Side chain by side chain: a minibinder for a MoaD/ThiS family protein

The target was a MoaD/ThiS family protein from Phenylobacterium sp.

Target sequence: MPDVMSKAPETTSANTTILFFGAVGDRLGRSHRVHVPPGGISLNELKALIATQLPEGAAALAASGVRAAVSQVLVIDDGYIHPGAEVAFFSAFSGG

Starting binder sequence: SLLLEGLGLRSQFKVAARSVAVIGDPRLSRIFNSKEPRLRNGIEKLVAQLKVFEAGKSKIPRAELIRRMSGLNREVTELMDLLAEKQRQ

Co-folded model of the target and the binder:
Amino acid sequence: MPDVMSKAPETTSANTTILFFGAVGDRLGRSHRVHVPPGGISLNELKALIATQLPEGAAALAASGVRAAVSQVLVIDDGYIHPGAEVAFFSAFSGG
Amino acid sequence: SLLLEGLGLRSQFKVAARSVAVIGDPRLSRIFNSKEPRLRNGIEKLVAQLKVFEAGKSKIPRAELIRRMSGLNREVTELMDLLAEKQRQ
Repeated sequence: MPDVMSKAPETTSANTTILFFGAVGDRLGRSHRVHVPPGGISLNELKALIATQLPEGAAALAASGVRAAVSQVLVIDDGYIHPGAEVAFFSAFSGG
Repeated sequence: SLLLEGLGLRSQFKVAARSVAVIGDPRLSRIFNSKEPRLRNGIEKLVAQLKVFEAGKSKIPRAELIRRMSGLNREVTELMDLLAEKQRQ
């Protein structure tokens, strides 16, 4: 029988928390943790990482009106994500 | 979930507040500060109402909660649009 010592996810090495709100949160859950290397990554690289790790990640984050904040500051362009940052993605209600 | 949307609205409002402080524009700060107490109170009240709704104990119809959230969301969205425009300058 294969040794099944642990089925725990690899998130214990994760250093960065991603929060999902609105329709994005309905699709991806409330939060996700990732490992960001010491040099950091771009917001676009983070989106790609999430798309790799969550089945609906690419579609949910590409949806119209999704905004991002890094450490509670709105990011309009491709921003910098340092290790340990808190990143939030919001589905916009901009149709109203 | 409706509660998750409300929590997202509250988080967006917190982002707006922090972004106003980072930008440091006096006119933007005055606009935000004039709206902040009402929006903060309205959003916290909405979140409390949504928690009661999710628990199945709400006397407020779902449609009314959506209307309340849409109104607050419109105001926060306007603030976020102003912030985005100012950051490009």

Every structure and binding outcome described here was predicted by computer rather than measured.

The first round made the substitution N73I in the binder's third helix, and the model suggested that it left affinity lower than that of the starting design. Asn73 had rested against the target's Phe93 and hydrogen bonded to its backbone. With isoleucine, the binder could not be placed reliably on the target. An all-hydrocarbon side chain cannot make that hydrogen bond, which may account for the loss. The starting design remained the template, the best design so far and the basis for the next substitution.

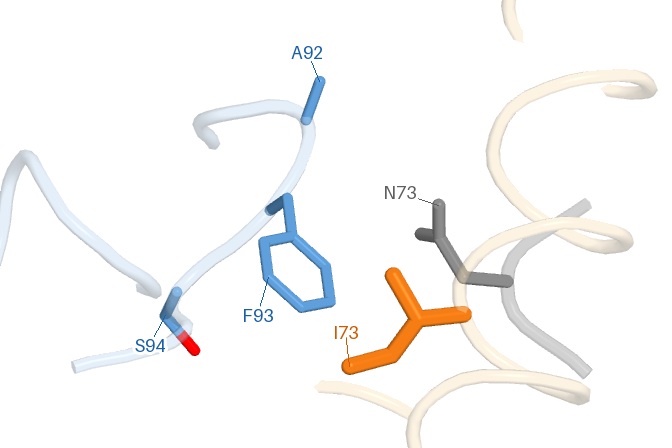
N73I with the target's Ala92, Phe93 and Ser94, showing the old side chain in gray, the new one in orange and target residues in blue. The close-ups each come from a single predicted structure, whose polar contacts are dashed; some don't hold up in repeat predictions, and the text doesn't count them.

Next came G8I, in the binder's first helix, and its predicted binding trailed that of the template. Gly8 had only grazed the target's Phe21, and the variant had no dependable bound arrangement. Glycine has no side chain, so a branched replacement may have crowded a spot where the helix came close to the target.

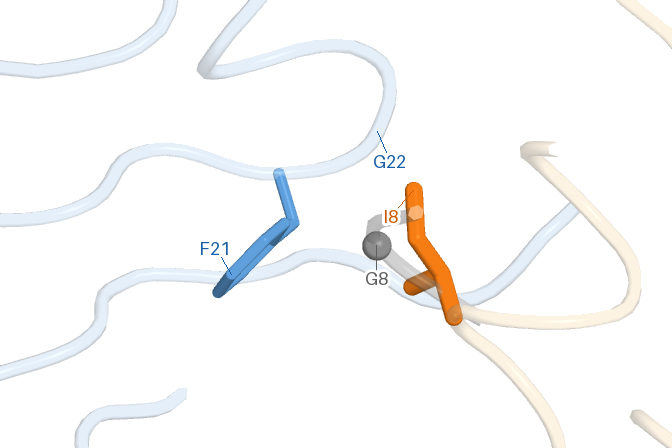
G8I beside the target's Phe21 and Gly22.

Round three concerned M80L, in the third helix, and modelled binding held. Methionine had lain against the target's Arg67 and Leu74, and leucine did the same. The two are nonpolar and similar in size, which probably made them interchangeable here. The template kept Met80.

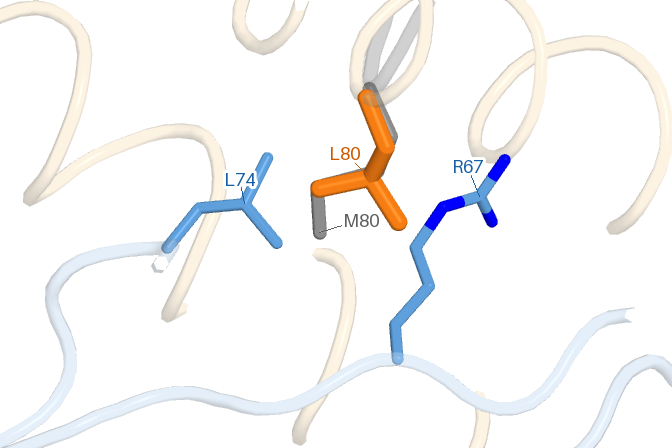
M80L with the target's Arg67 and Leu74.

For the V15Q variant, the computed strength of binding shrank sharply. From the first helix, Val15 had nestled among the target's Ala69, Gln72, Leu74 and Phe90, a largely nonpolar patch. Glutamine gave no trustworthy complex. It is longer than valine, and burying its amide without hydrogen bonding partners would be costly, so both size and polarity may have counted against it.

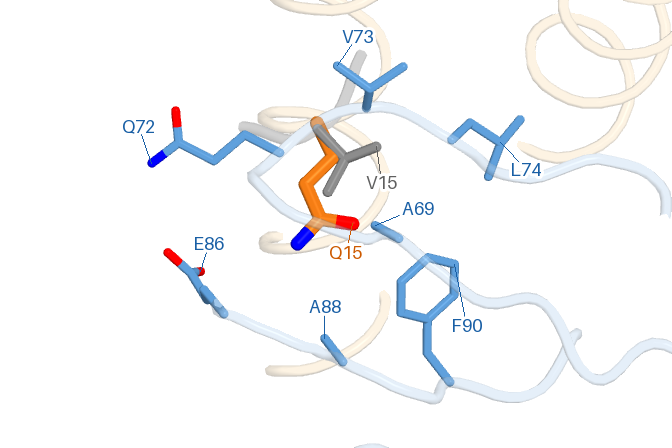
V15Q among target residues including Ala69, Gln72, Leu74 and Phe90.

The likely effect of S1E, in the loop at the binder's very beginning, was that modelled binding got neither stronger nor weaker. Serine and glutamate alike only brushed the target's Asp26. Two negative charges can repel, but this contact was apparently too marginal to matter, and Ser1 stayed.

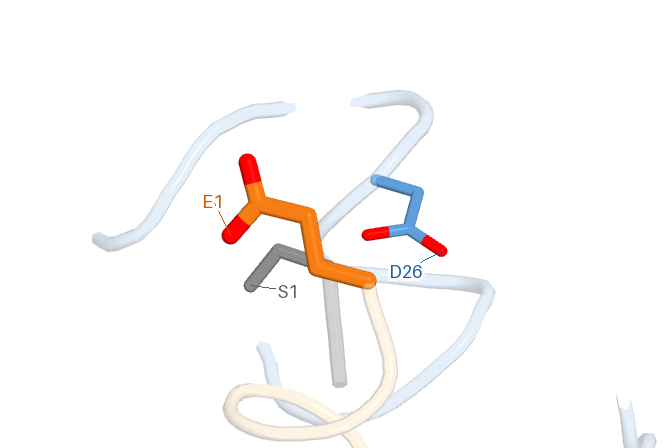
S1E near the target's Asp26.

In round six, the model suggested that R74Q, in the third helix, left affinity about where it was. Arg74 had made only glancing contact with the target's Gly96, and glutamine found no steady partner. The binder's Ser70 came to rest against the target's Phe93, without evident benefit. Position 74 seemed peripheral, and the template was unchanged.

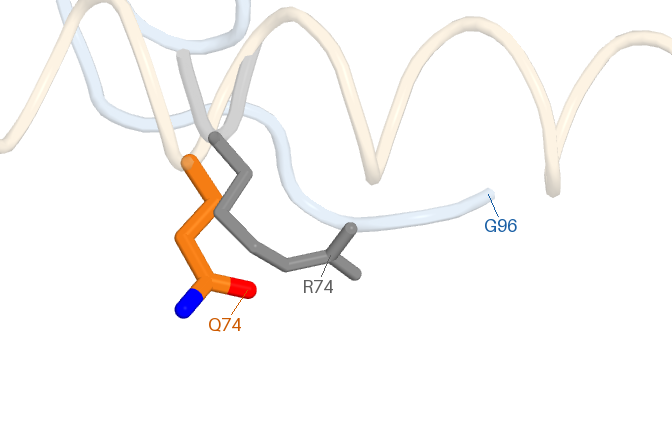
R74Q near the target's Gly96.

Predicted binding by the N73Q variant surpassed that of the template. Like asparagine, glutamine lay against the target's Phe93 and hydrogen bonded to its backbone, but it also reached the neighbouring Ala92. It carries the same amide on a side chain one carbon longer, which plausibly let it cover more of this target loop while keeping the bond that isoleucine could not offer. N73Q was carried forward into the template.

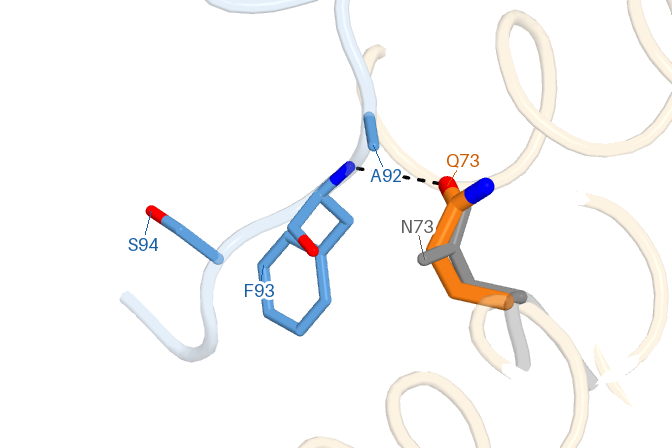
N73Q with the target's Ala92, Phe93 and Ser94.

Round eight turned to E5R, in the first helix, and modelled binding worsened. Glu5 had leaned on the target's Phe93 while sitting near the like charge of the target's Asp26. Arginine kept the Phe93 contact and formed a salt bridge with Asp26. On paper that was an improvement, so the contacts did not explain the result. Glu5 was retained.

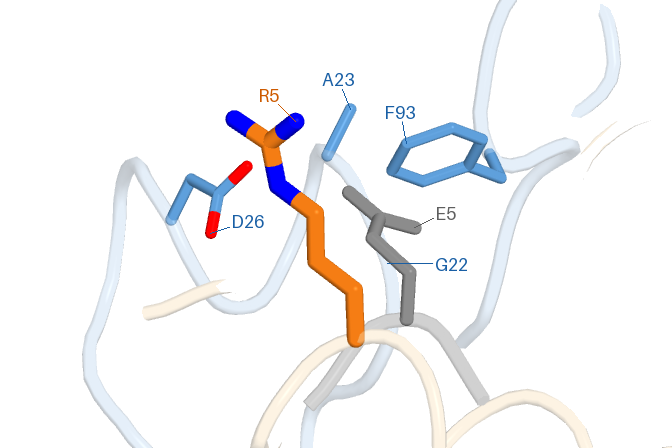
E5R with the target's Gly22, Ala23, Asp26 and Phe93.

With M80D, the expected strength of binding fell steeply. In this template, Met80 had packed against the target's Arg67, Leu74 and Phe90, and its backbone had hydrogen bonded to Arg67. The aspartate variant could not be positioned with confidence. Although an acid might seem a natural partner for arginine, a short, charged side chain was probably a poor replacement for methionine's nonpolar bulk beside leucine and phenylalanine.

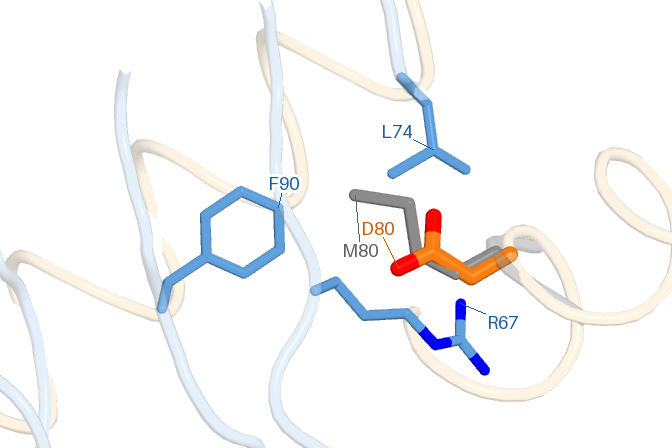
M80D with the target's Arg67, Leu74 and Phe90.

The predicted effect of Q12L, in the first helix, was weaker binding. Gln12 had lain against the target's Phe90 and hydrogen bonded to the backbone of the adjacent Ser91. Leucine preserved the packing but lost the bond, and the binder's Met80 also lost touch with Phe90. As at position 73, an amide that could engage the target's backbone appeared to be worth more than a greasier side chain. The template kept Gln12.

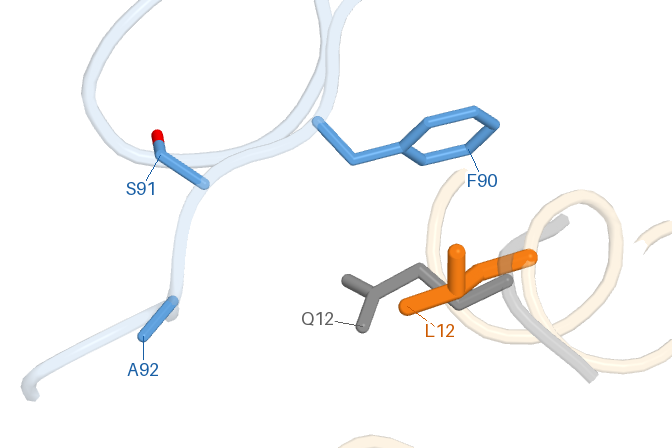
Q12L with the target's Phe90, Ser91 and Ala92.

The model suggested that D81R, in the third helix, left affinity far lower than before. Asp81 had formed a salt bridge with the target's Arg67, and after the charge reversal no convincing binding mode emerged. The substitution presumably cost twice over, removing an attraction and setting one positive charge against another. It was not kept.

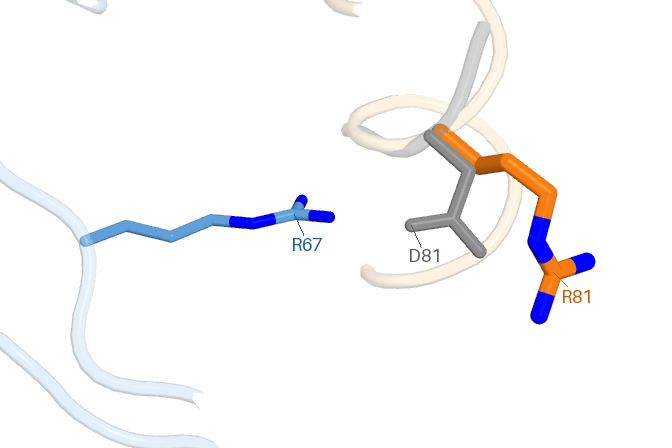
D81R near the target's Arg67, with the variant laid onto the template's pose.

Round twelve tried M80L again, now on the template containing Gln73, and predicted binding exceeded the template's. Leu80 kept the backbone hydrogen bond to the target's Arg67 and the packing against Arg67 and Leu74, but lacked methionine's contact with the target's Phe90. Those contacts offered no clear reason for a gain, though the less flexible leucine may lose less freedom on binding. The same substitution had been neutral in round three, so its value seemed to depend on the rest of the binder. M80L joined the template.

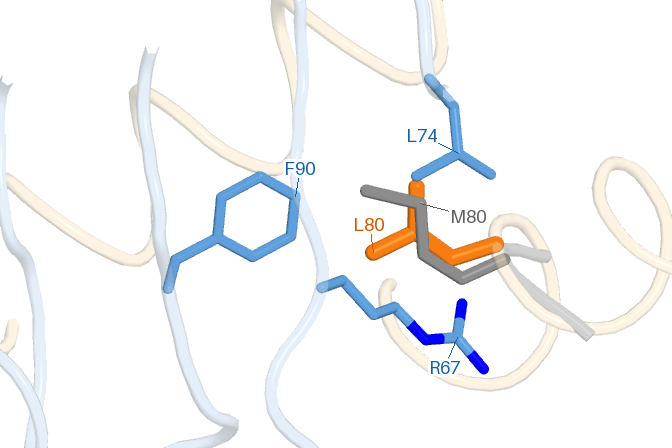
M80L beside the target's Arg67, Leu74 and Phe90.

The next substitution was S11Y, in the first helix, and modelled binding improved greatly. Ser11 had touched only the target's Phe21. Tyrosine kept that contact, spread across the target's Leu19, Glu86 and Ala88, and hydrogen bonded to Glu86. Its ring probably covered a stretch of strand surface that serine was too small to reach, while its hydroxyl suited the acidic residue there. S11Y became part of the template.

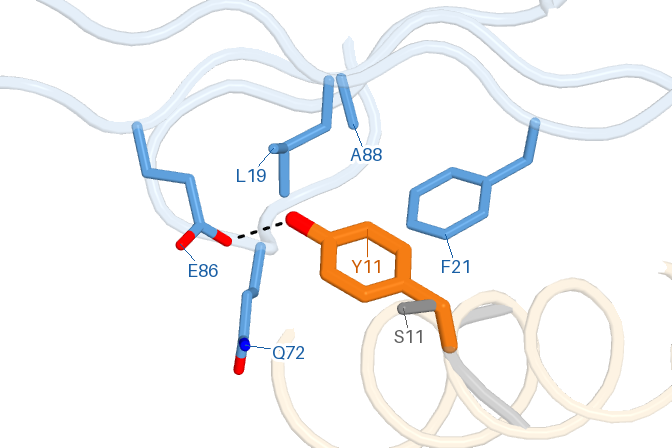
S11Y among the target's Leu19, Phe21, Gln72, Glu86 and Ala88.

For the M69L variant, the computed strength of binding persisted. At this third-helix position, methionine and leucine both rested against the target's Phe93. Elsewhere, the binder's Leu2 gained a contact with Phe93, while its Ile66 lost one with the target's Gly95. Either nonpolar side chain seemed adequate beside the aromatic ring, and Met69 stayed.

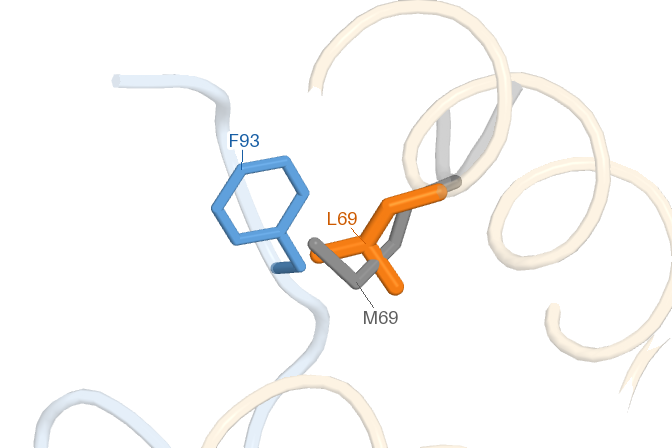
M69L beside the target's Phe93.

Round fifteen revisited G8I on the updated template, and its predicted effect was much weaker binding. This time Ile8 settled against the target's Phe21, and the binder's Arg18 gained a hydrogen bond to the backbone of the target's Ser71 and a contact with the target's Val73. However, the binder's Leu4, Glu5 and Tyr11 drew away from the target's Arg30, Asp26 and Leu19, respectively. That pattern suggested that the added bulk had shifted the first helix out of its preferred seat, consistent with the crowding suspected in round two. Gly8 was retained.

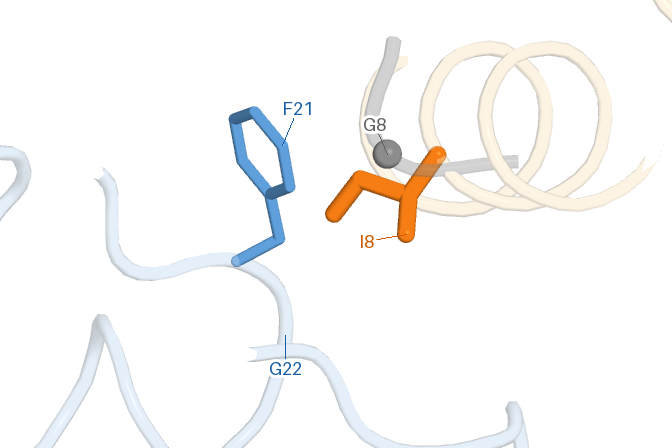
G8I with the target's Phe21 and Gly22.

According to the model, L4D, early in the first helix, left affinity roughly where it was. Leu4 had lain along the target's Arg30, and aspartate made a salt bridge with it instead. Arginine offers both a hydrocarbon stem and a charged tip, so one kind of contact may simply have stood in for the other. The template kept Leu4.

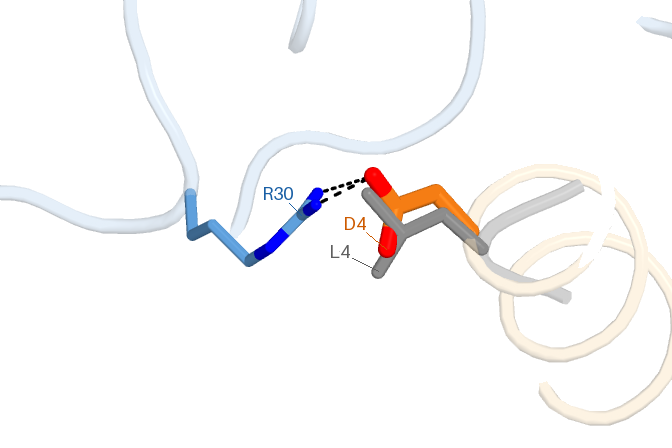
L4D beside the target's Arg30.

Predicted binding by the Q73W variant fell far behind that of the template. Tryptophan still covered the target's Ala92 and Phe93, but glutamine's hydrogen bond to the Phe93 backbone was gone, as was the bond from the backbone of the binder's Leu80 to the target's Arg67. The large ring may have nudged the third helix out of place. Together with N73I and N73Q, this suggested that position 73 depended more on a well-placed amide than on bulk. Gln73 stayed.

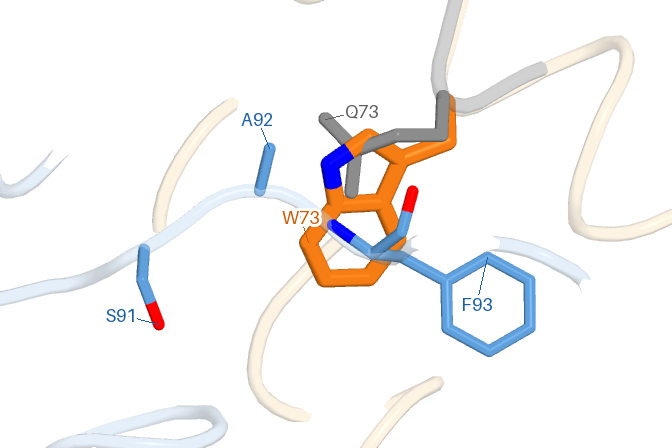
Q73W with the target's Ser91, Ala92 and Phe93.

The best design overall was S11Y+N73Q+M80L. It was predicted to bind far better than the starting design, and its interface was modelled with confidence.

Final binder sequence: SLLLEGLGLRYQFKVAARSVAVIGDPRLSRIFNSKEPRLRNGIEKLVAQLKVFEAGKSKIPRAELIRRMSGLQREVTELLDLLAEKQRQ

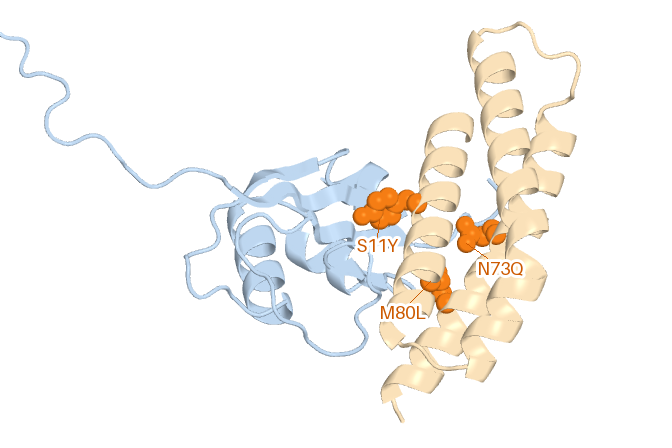
The whole final complex, with the target in pale blue, the binder in pale orange and the side chains of S11Y+N73Q+M80L as orange spheres.

Against this target, the predictions favored a binder that engaged through its first and third helices. On the first, they favored tyrosine at position 11 to span the target's Leu19, Phe21 and Ala88 and bond to its Glu86, and a compact nonpolar valine at position 15 for the patch around the target's Leu74 and Phe90. On the third, they favored a nonpolar residue at position 80, preferably leucine once Gln73 was present, and an acidic aspartate at position 81 opposite the target's Arg67. Glutamine was preferred at binder positions 12 and 73, where it could both pack and hydrogen bond to the target's backbone, at Ser91 and Phe93 respectively.

Binder positions 1, 4, 69 and 74 tolerated the substitutions tried. The changes to avoid, by these predictions, were bulk at position 8, a longer polar side chain at 15, negative charge at 80, positive charge at 81, and hydrophobic replacements for the amides at 12 and 73. Arginine at position 5 was also disfavored despite its salt bridge, a reminder that an attractive new contact did not always mean stronger predicted binding.